# Side-chain swaps in a minibinder against a DUF427 domain-containing protein

The binder covered a patch of a DUF427 domain-containing protein made of a strand bearing two valines, a loop with neighbouring proline and tryptophan residues, and nearby lysines. Every structure and outcome described here was computed rather than measured.

Target sequence: MPVAKYKGVVLADSKVTEKVEGNHYFPPESVNMEYFRDSDTVTVCPWKGKGSYYDIVLEDSTLKDGAWYYPQPKPAASNIKGYLAFDTRGGVEITD

Starting minibinder, 88 residues: GLNILYEATETSQKKEGGKWKAVIETSEGEIEASGFDTRKEAINAAADILMEMMYEFMLKVKKKYPDISFEDIEKMINVKFKKFKPPP

Predicted structure:
């Protein structure tokens, strides 16, 4: 069961995720949205589409661009529309 | 995957007559999105233009090389559009 944590705080947990390019993509209903703030960061992937970002905001700590998602993915990534992936290099831990 | 990262403070943006403009330089030329009420709208519009250009290029490559990997497409796009920092 995939669980995403940052500094001991559970950001998301789900019985299933979509794995794309080595990242777990969590269904939006499995995400604790109270910890996320809109970021102006945008990325472009030619086959997934335009990526949008959140900062992960805890009381004493912020991870800039710690999560991303594709609100309008290109066809090959339709299975992850609106799903969140997390920055594991930045300190988000995924346990399965 | 190939991604183009914009930071709102690092994007070439300016207010011109009370409106925002965003500019992305690529090896294929300059992408400009202007006339927006907010900086975020300008950034997103420029990113949309870049995304469509990259997607159209990818479709042309897939038509010619149907079995090409996304990794090899990414390399060709880096040559064509100048690489930006990939996401983490």
């Amino acid at each position: 069961m995939p669980v995403a944590k940052y500094k001991g705080v559970v950001l998301a947990d789900s019985k299933v995720t979509e794995k794309v390019e080595g990242n777990h993509y969590f269904p939006p209903e499995s995400v604790n949205m109270e910890y996320f703030r809109d970021s102006d960061t945008v990325t472009v992937c030619p086959w997934k589409g335009k990526g949008s970002y959140y900062d992960i905001v805890l009381e004493d700590s912020t991870l800039k661009d710690g999560a991303w998602y594709y609100p309008q993915p290109k066809p090959a990534a339709s299975n992850i529309k609106g799903y969140l992936a997390f920055d594991t290099r930045g300190g988000v831990e995924i346990t399965d | 995957g190939l991604n183009i990262l914009y930071e709102a403070t690092e994007t070439s943006q300016k207010k011109e007559g009370g409106k925002w403009k965003a500019v992305i330089e690529t090896s294929e030329g300059e992408i400009e999105a202007s006339g927006f009420d907010t900086r975020k709208e300008a950034i997103n519009a420029a990113a949309d233009i870049l995304m469509e250009m990259m997607y159209e290029f990818m479709l042309k490559v897939k038509k010619k090389y149907p079995d090409i990997s996304f990794e090899d497409i990414e390399k060709m796009i880096n040559v064509k559009f100048k690489k930006f920092k990939p996401p983490p």

The binder's first helix ran from target Asp40 past Val44, Lys50 and Lys74 to the Pro46–Trp47 loop, which its second helix and fourth strand also reached. Each variant was made from the parent, meaning the best design up to that point, and compared with it.

1. The first swap changed glutamate 32 to serine, at a third-strand position with no lasting contact with the target. Predicted binding was essentially unchanged, and the parent stayed. Ser32 found no partner either, probably because it lay too far from the interface.

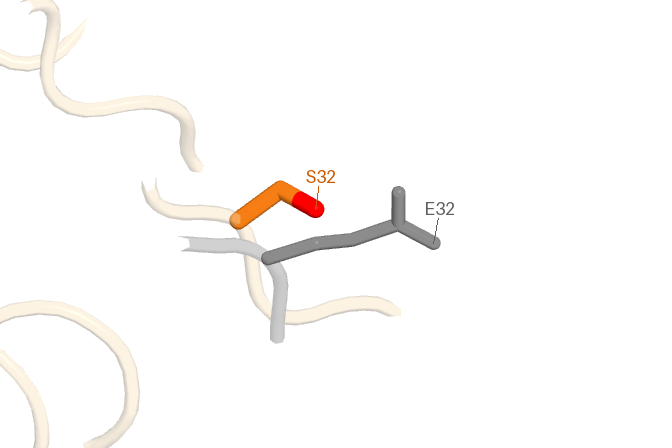
Glutamate 32 to serine, with the old side chain gray and the new one orange; target residues, blue in close-ups, are too distant to appear here. In every panel, a dashed line is a polar contact in that particular model; the text goes by what most predictions agree on, which may be fewer bonds.

2. Phenylalanine 70 to glutamate replaced a second-helix ring that rested on target Trp47. Set against the parent, this variant was predicted to be an equivalent binder and was not kept. Glu70 made no steady contact, but binder Ala8 formed a backbone hydrogen bond with target Val42, and binder Thr9 and Ile43 met target Thr41 and Val42. These gains may have offset the loss.

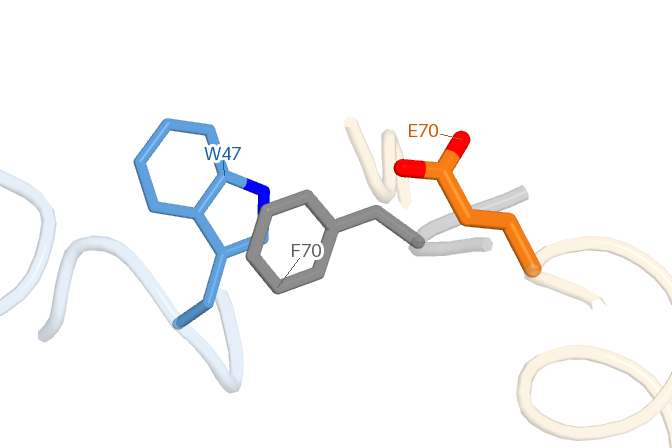
Phenylalanine 70 to glutamate, beside target Trp47.

3. Lysine 40 to glutamate came with aspartate 48 to histidine, both in the first helix. Binder Lys40 had touched target Asp40, and binder Asp48 had formed a salt bridge with target Lys50. Together the swaps lowered predicted affinity, and the variant could not be placed reliably. Charge repulsion at one site or a broken salt bridge at the other could be responsible.

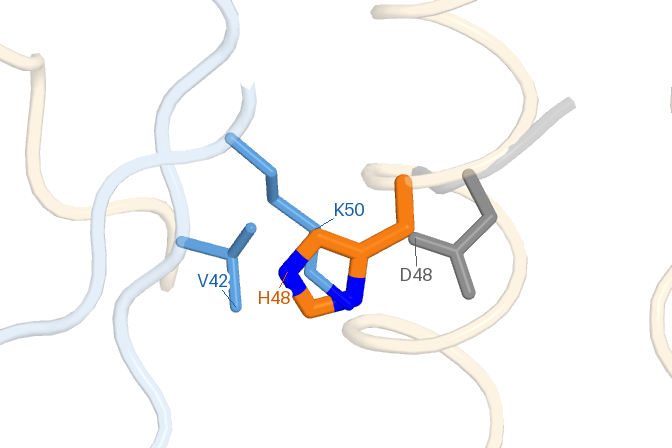
Aspartate 48 to histidine, laid onto the parent's pose, with target Val42 and Lys50.

4. Leucine 2 to tyrosine was paired with leucine 50 to phenylalanine. Binder Leu2, in a loop, had no regular partner, while Leu50 in the first helix grazed target Val44. Modelled binding was about the same, and neither swap was kept. Tyr2 brushed target Glu21, Asn23 and Lys48, and binder Phe50 and Ile43 settled against target Val44 and Val42. More contact brought no evident benefit.

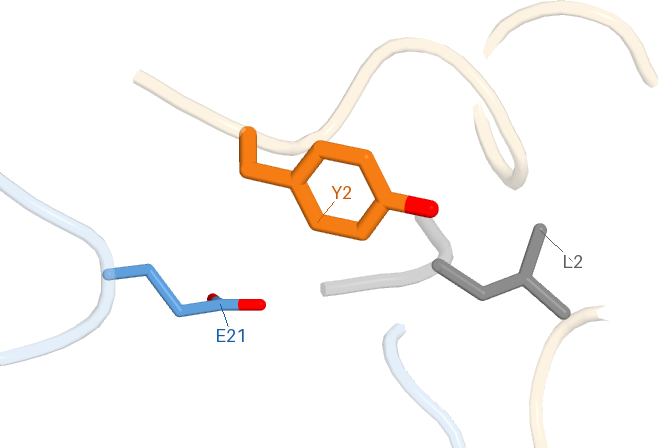
Leucine 2 to tyrosine near target Glu21, with the parent laid onto the variant's pose.

5. Tyrosine 55 to arginine altered a first-helix residue that lay against target Lys74. The variant was predicted to be a weaker binder than the parent, and its placement was uncertain. An aromatic ring can cradle a lysine's carbon chain, whereas arginine probably brought two positive charges too close.

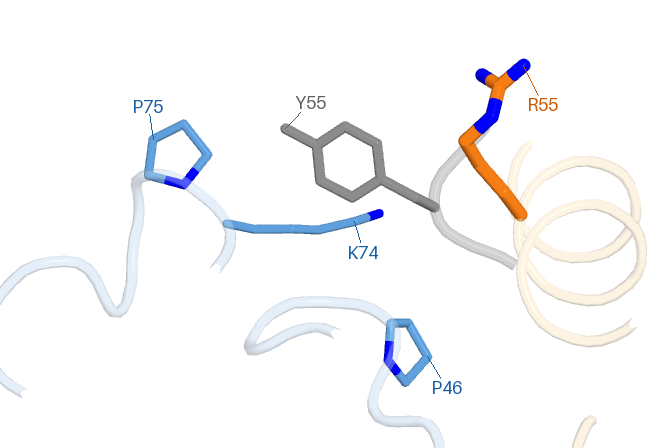
Tyrosine 55 to arginine, with target Pro46, Lys74 and Pro75.

6. Lysine 40 to leucine removed the charge from the side chain touching target Asp40. With the parent as the baseline, it lowered predicted affinity. No dependable pose emerged, but a greasy residue plausibly suited this acidic edge less well than lysine did.

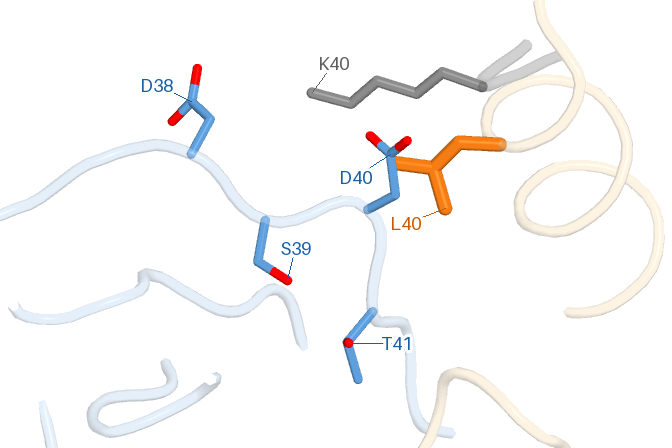
Lysine 40 to leucine, laid onto the parent's pose, with target Asp38, Ser39, Asp40 and Thr41.

7. Asparagine 44 to lysine replaced a first-helix amide that hydrogen-bonded to target Lys50. Predicted binding was impaired, with no trustworthy arrangement of the complex. A charged lysine cannot accept that hydrogen bond, and it probably repelled the target's own lysine.

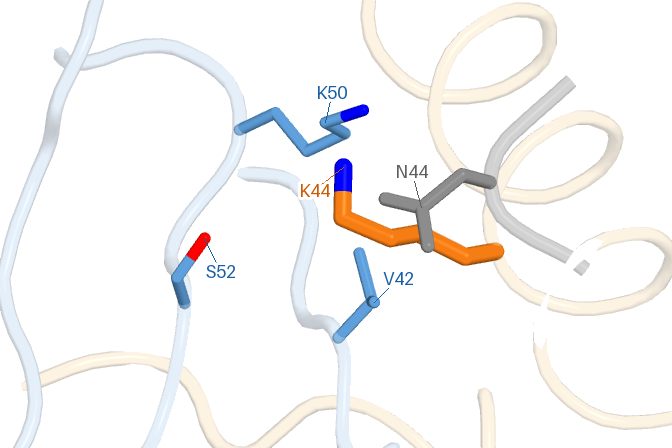
Asparagine 44 to lysine, laid onto the parent's pose, with target Val42, Lys50 and Ser52.

8. Methionine 51 to tryptophan changed a first-helix residue nestled among target Val44, Gly49 and Lys74. The variant was modelled as a weaker binder than the parent and could not be positioned with confidence. The rigid double ring may have been too large for a space that held a flexible chain.

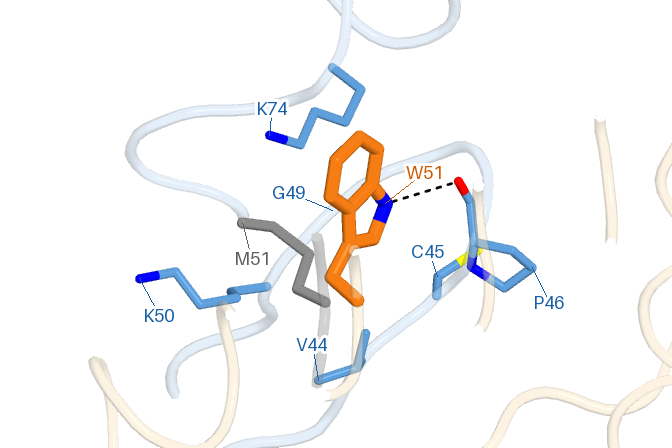
Methionine 51 to tryptophan, among target Val44, Gly49, Lys50 and Lys74.

9. Isoleucine 77 to valine trimmed one carbon from a fourth-strand residue resting on target Pro46. The swap greatly raised predicted affinity, and this variant became the parent. Val77 still met Pro46. Binder Glu74 now touched that proline and hydrogen-bonded to target Trp47, and binder Phe70 reached target Ala76, although binder Met58 left Trp47. The smaller side chain may have let the second helix seat better against the target loop.

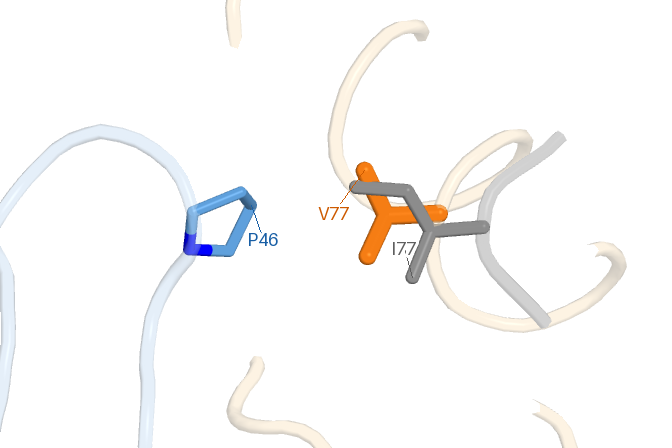
Isoleucine 77 to valine, beside target Pro46.

10. Glutamate 74 to tyrosine replaced the second-helix residue that touched target Pro46 and Trp47, hydrogen-bonded to the latter, and sat near the like-charged target Glu21. Predicted binding was severely impaired. Tyr74 lay against target Cys45, Pro46 and Trp47, but the binder shifted. Despite new contacts from its Met58 and Glu71, its Arg39 lost a salt bridge to target Asp40, and its Asn44 and Asp48 lost contacts with target Lys50. Accommodating the ring probably displaced the first helix.

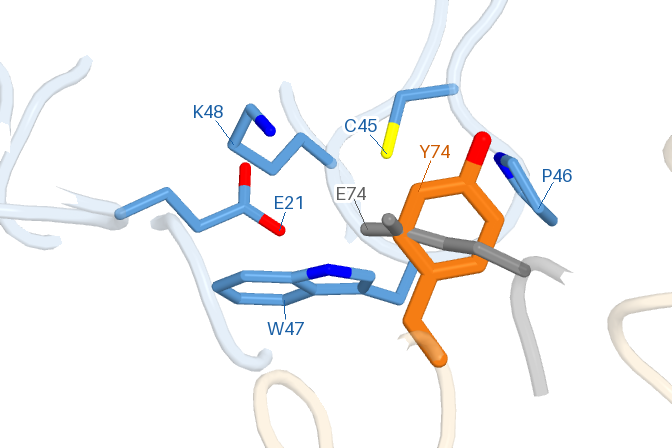
Glutamate 74 to tyrosine, with target Glu21, Cys45, Pro46 and Trp47.

11. Alanine 47 to isoleucine enlarged a first-helix residue tucked against target Val42 and Lys50. This variant was predicted to be a far weaker binder than the parent. Ile47 held no steady contact, and the pose moved: binder Tyr55 reached target Trp47 and Ala76, while the links from binder Arg39, Lys40 and Asn44 to target Asp40 and Lys50 broke. The helix apparently had little room here for more than a methyl group.

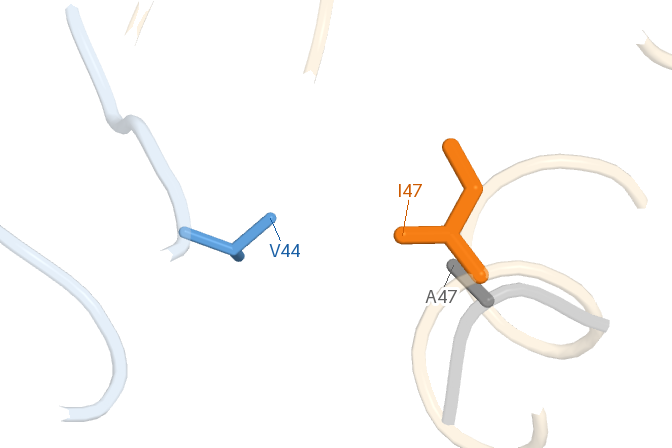
Alanine 47 to isoleucine near target Val44, with the parent laid onto the variant's pose.

12. Methionine 51 to glutamate put a charge on the residue touching target Val44, Gly49 and Lys74. It raised predicted affinity and was carried forward with Val77. Glu51 kept those neighbours, adding a salt bridge to target Lys74 and a hydrogen bond to the backbone of target Lys50. Elsewhere, binder Ile4 met target Thr43, and binder Asp48 lost its packing against Lys50. Glutamate likely preserved methionine's slim fit while satisfying nearby polar groups.

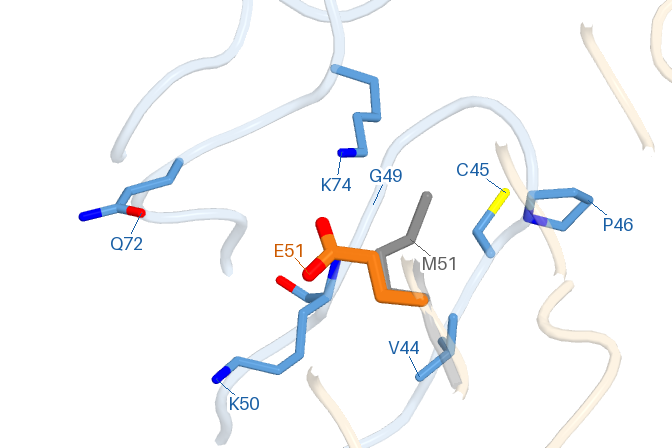
Methionine 51 to glutamate, among target Val44, Gly49, Lys50 and Lys74.

13. Glutamate 74 to methionine removed the acid that lay on target Pro46, near Glu21, and hydrogen-bonded to target Trp47. Computed binding was about unchanged, so the parent stayed. Met74 rested on target Cys45 and Pro46, and binder Ile4 left target Thr43. The hydrogen bond seemed dispensable, which suggests that tyrosine's problem here had been its shape.

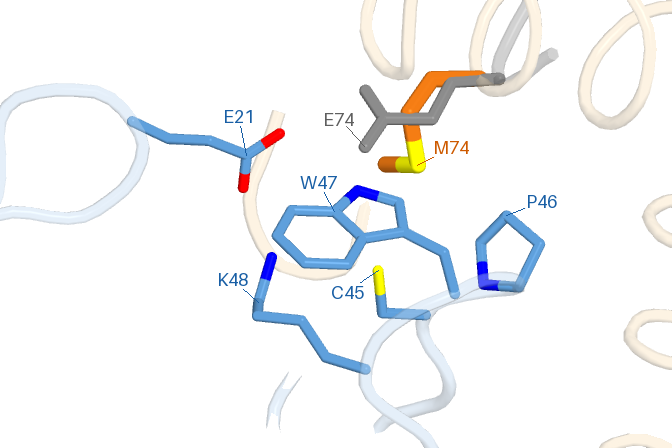
Glutamate 74 to methionine, with target Glu21, Cys45, Pro46 and Trp47.

14. Isoleucine 4 to glutamine changed a loop residue that leaned on target Thr43. Set against the parent, the variant was a comparable binder in the prediction and was not kept. Gln4 had no lasting partner, so the lost contact probably contributed little.

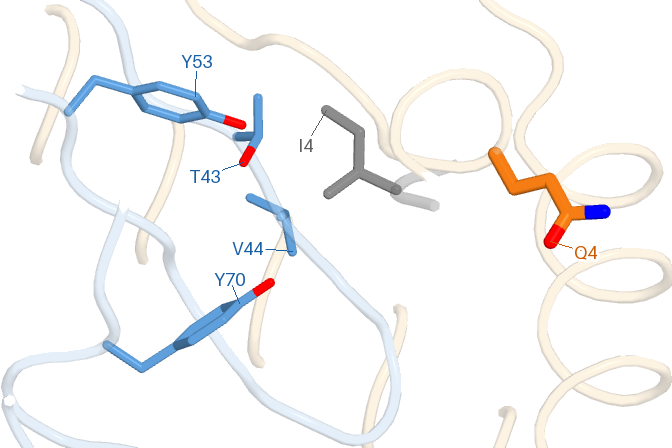
Isoleucine 4 to glutamine, with target Thr43, Val44, Tyr53 and Tyr70.

15. Isoleucine 4 to glutamate placed an acid at that same contact with target Thr43. Predicted affinity remained near baseline, and the parent stayed. Glu4 also failed to engage the target, supporting the inference that this position was peripheral.

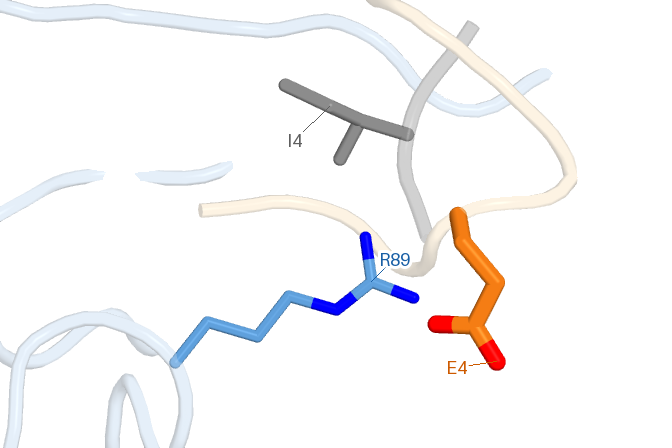
Isoleucine 4 to glutamate near target Arg89, with the parent laid onto the variant's pose.

16. Methionine 58 to phenylalanine came with phenylalanine 70 to glutamate. Met58, in the first helix, had only skimmed target Pro46, while Phe70 lay on target Trp47 and Ala76. Predicted binding improved, and both swaps entered the parent. In a shifted pose, Phe58 covered target Pro46 and Trp47, and Glu70 touched Trp47. Binder Glu74 gained target Cys45 and a salt bridge to target Lys48, while binder Phe81 took over from Ile43 and Ala47 on target Val42. The new ring plausibly suited the loop, but it was never tested alone, and Glu70 had been neutral only in an earlier parent, so neither swap can take sole credit.

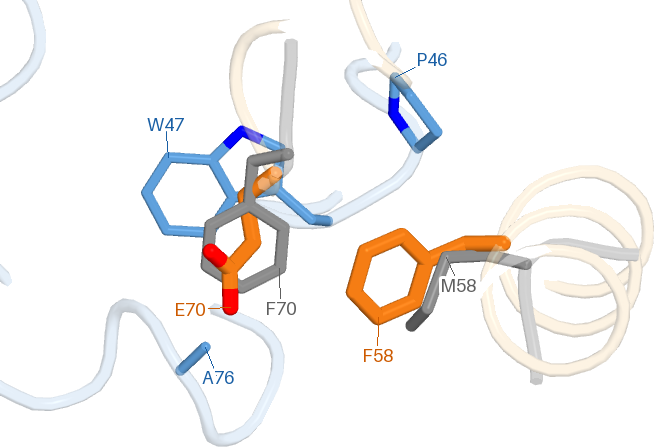
Methionine 58 to phenylalanine and phenylalanine 70 to glutamate, with target Pro46, Trp47 and Ala76.

17. Alanine 47 to phenylalanine put a ring where a methyl group met target Lys50. Relative to the parent, it lowered predicted affinity. Phe47 touched target Val42 instead, and the binder moved. Its Glu51 regained target Val44 and the Lys74 salt bridge, both absent in this parent, but its Lys40, Glu52 and Tyr55 lost their respective links to target Asp40, Lys74 and Pro75. Bulk here again appeared to unseat the helix.

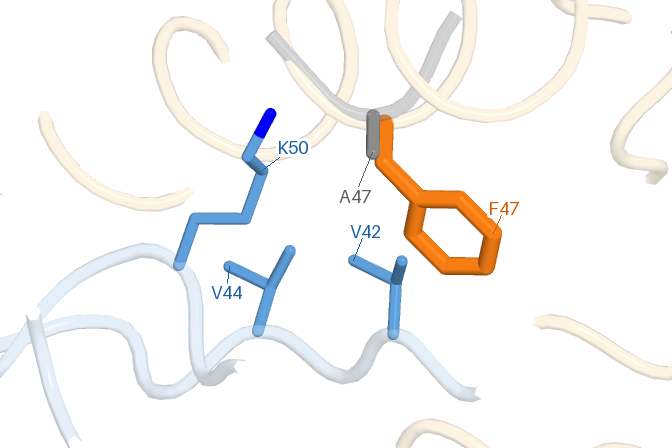
Alanine 47 to phenylalanine, with target Val42, Val44 and Lys50.

18. Methionine 54 to isoleucine changed a first-helix residue spanning target Val44, Cys45 and Pro46. Modelled binding was much the same, and the swap was not kept. Ile54 retained target Val44 and Pro46, binder Lys40 gained a salt bridge to target Asp38, and binder Tyr55 left target Pro75. Either hydrophobic side chain seemed adequate.

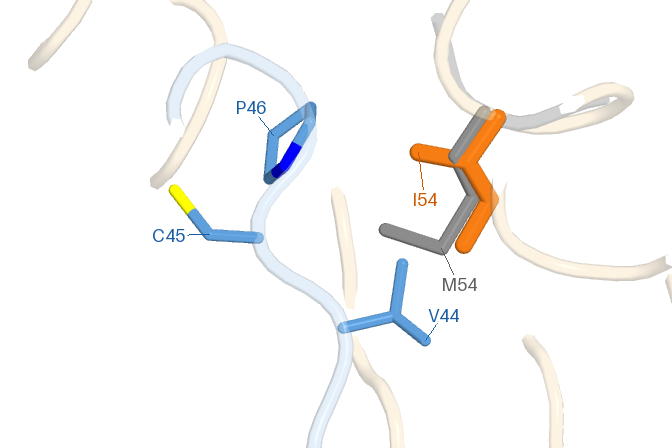
Methionine 54 to isoleucine, with target Val44, Cys45 and Pro46.

19. Lysine 40 to leucine was tried again in the newer parent, where the lysine still touched target Asp40. The variant was predicted to be a weaker binder. Leu40 kept that contact, and binder Glu51 recovered target Val44 and its salt bridge with target Lys74, so the contacts did not explain the decline. Losing a positive charge near target Asp38 and Asp40 is one possible cause.

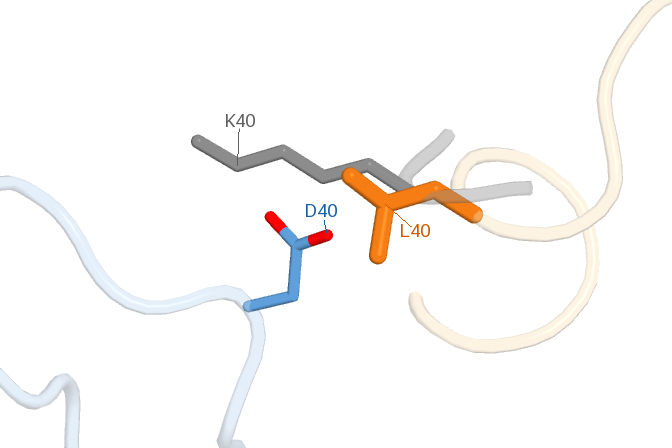
Lysine 40 to leucine, beside target Asp40.

The best design was variant 16, predicted to bind far better than the start. It carried isoleucine 77 to valine, methionine 51 to glutamate, methionine 58 to phenylalanine and phenylalanine 70 to glutamate.

Final sequence: GLNILYEATETSQKKEGGKWKAVIETSEGEIEASGFDTRKEAINAAADILEEMMYEFFLKVKKKYPDISEEDIEKMVNVKFKKFKPPP

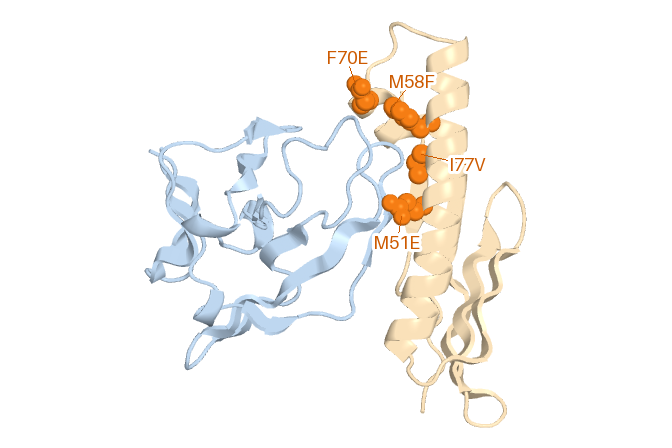
The final complex, with the target pale blue, the binder pale orange and the side chains that differ from the start as orange spheres.

For this target, the predictions favor a first helix that offers acids and hydrogen-bond acceptors to the lysines: binder Asn44, Asp48 and Glu51 at target Lys50, and binder Glu51 and Glu52, with the Tyr55 ring, at target Lys74. They also favor lysine at binder position 40, facing the acidic edge, and a small alanine at 47. Around target Val44, Pro46 and Trp47, they favor hydrophobic cover from methionine or isoleucine at binder position 54, a compact valine at 77, and phenylalanine at 58 in combination with Glu70. Binder position 74 accepts a flexible glutamate or methionine, while positions 2, 4 and 32 seem to matter little. The changes to avoid in the binder are positive charges at 44 or 55, leucine at 40, larger side chains at 47, and bulky rings at 51 or 74.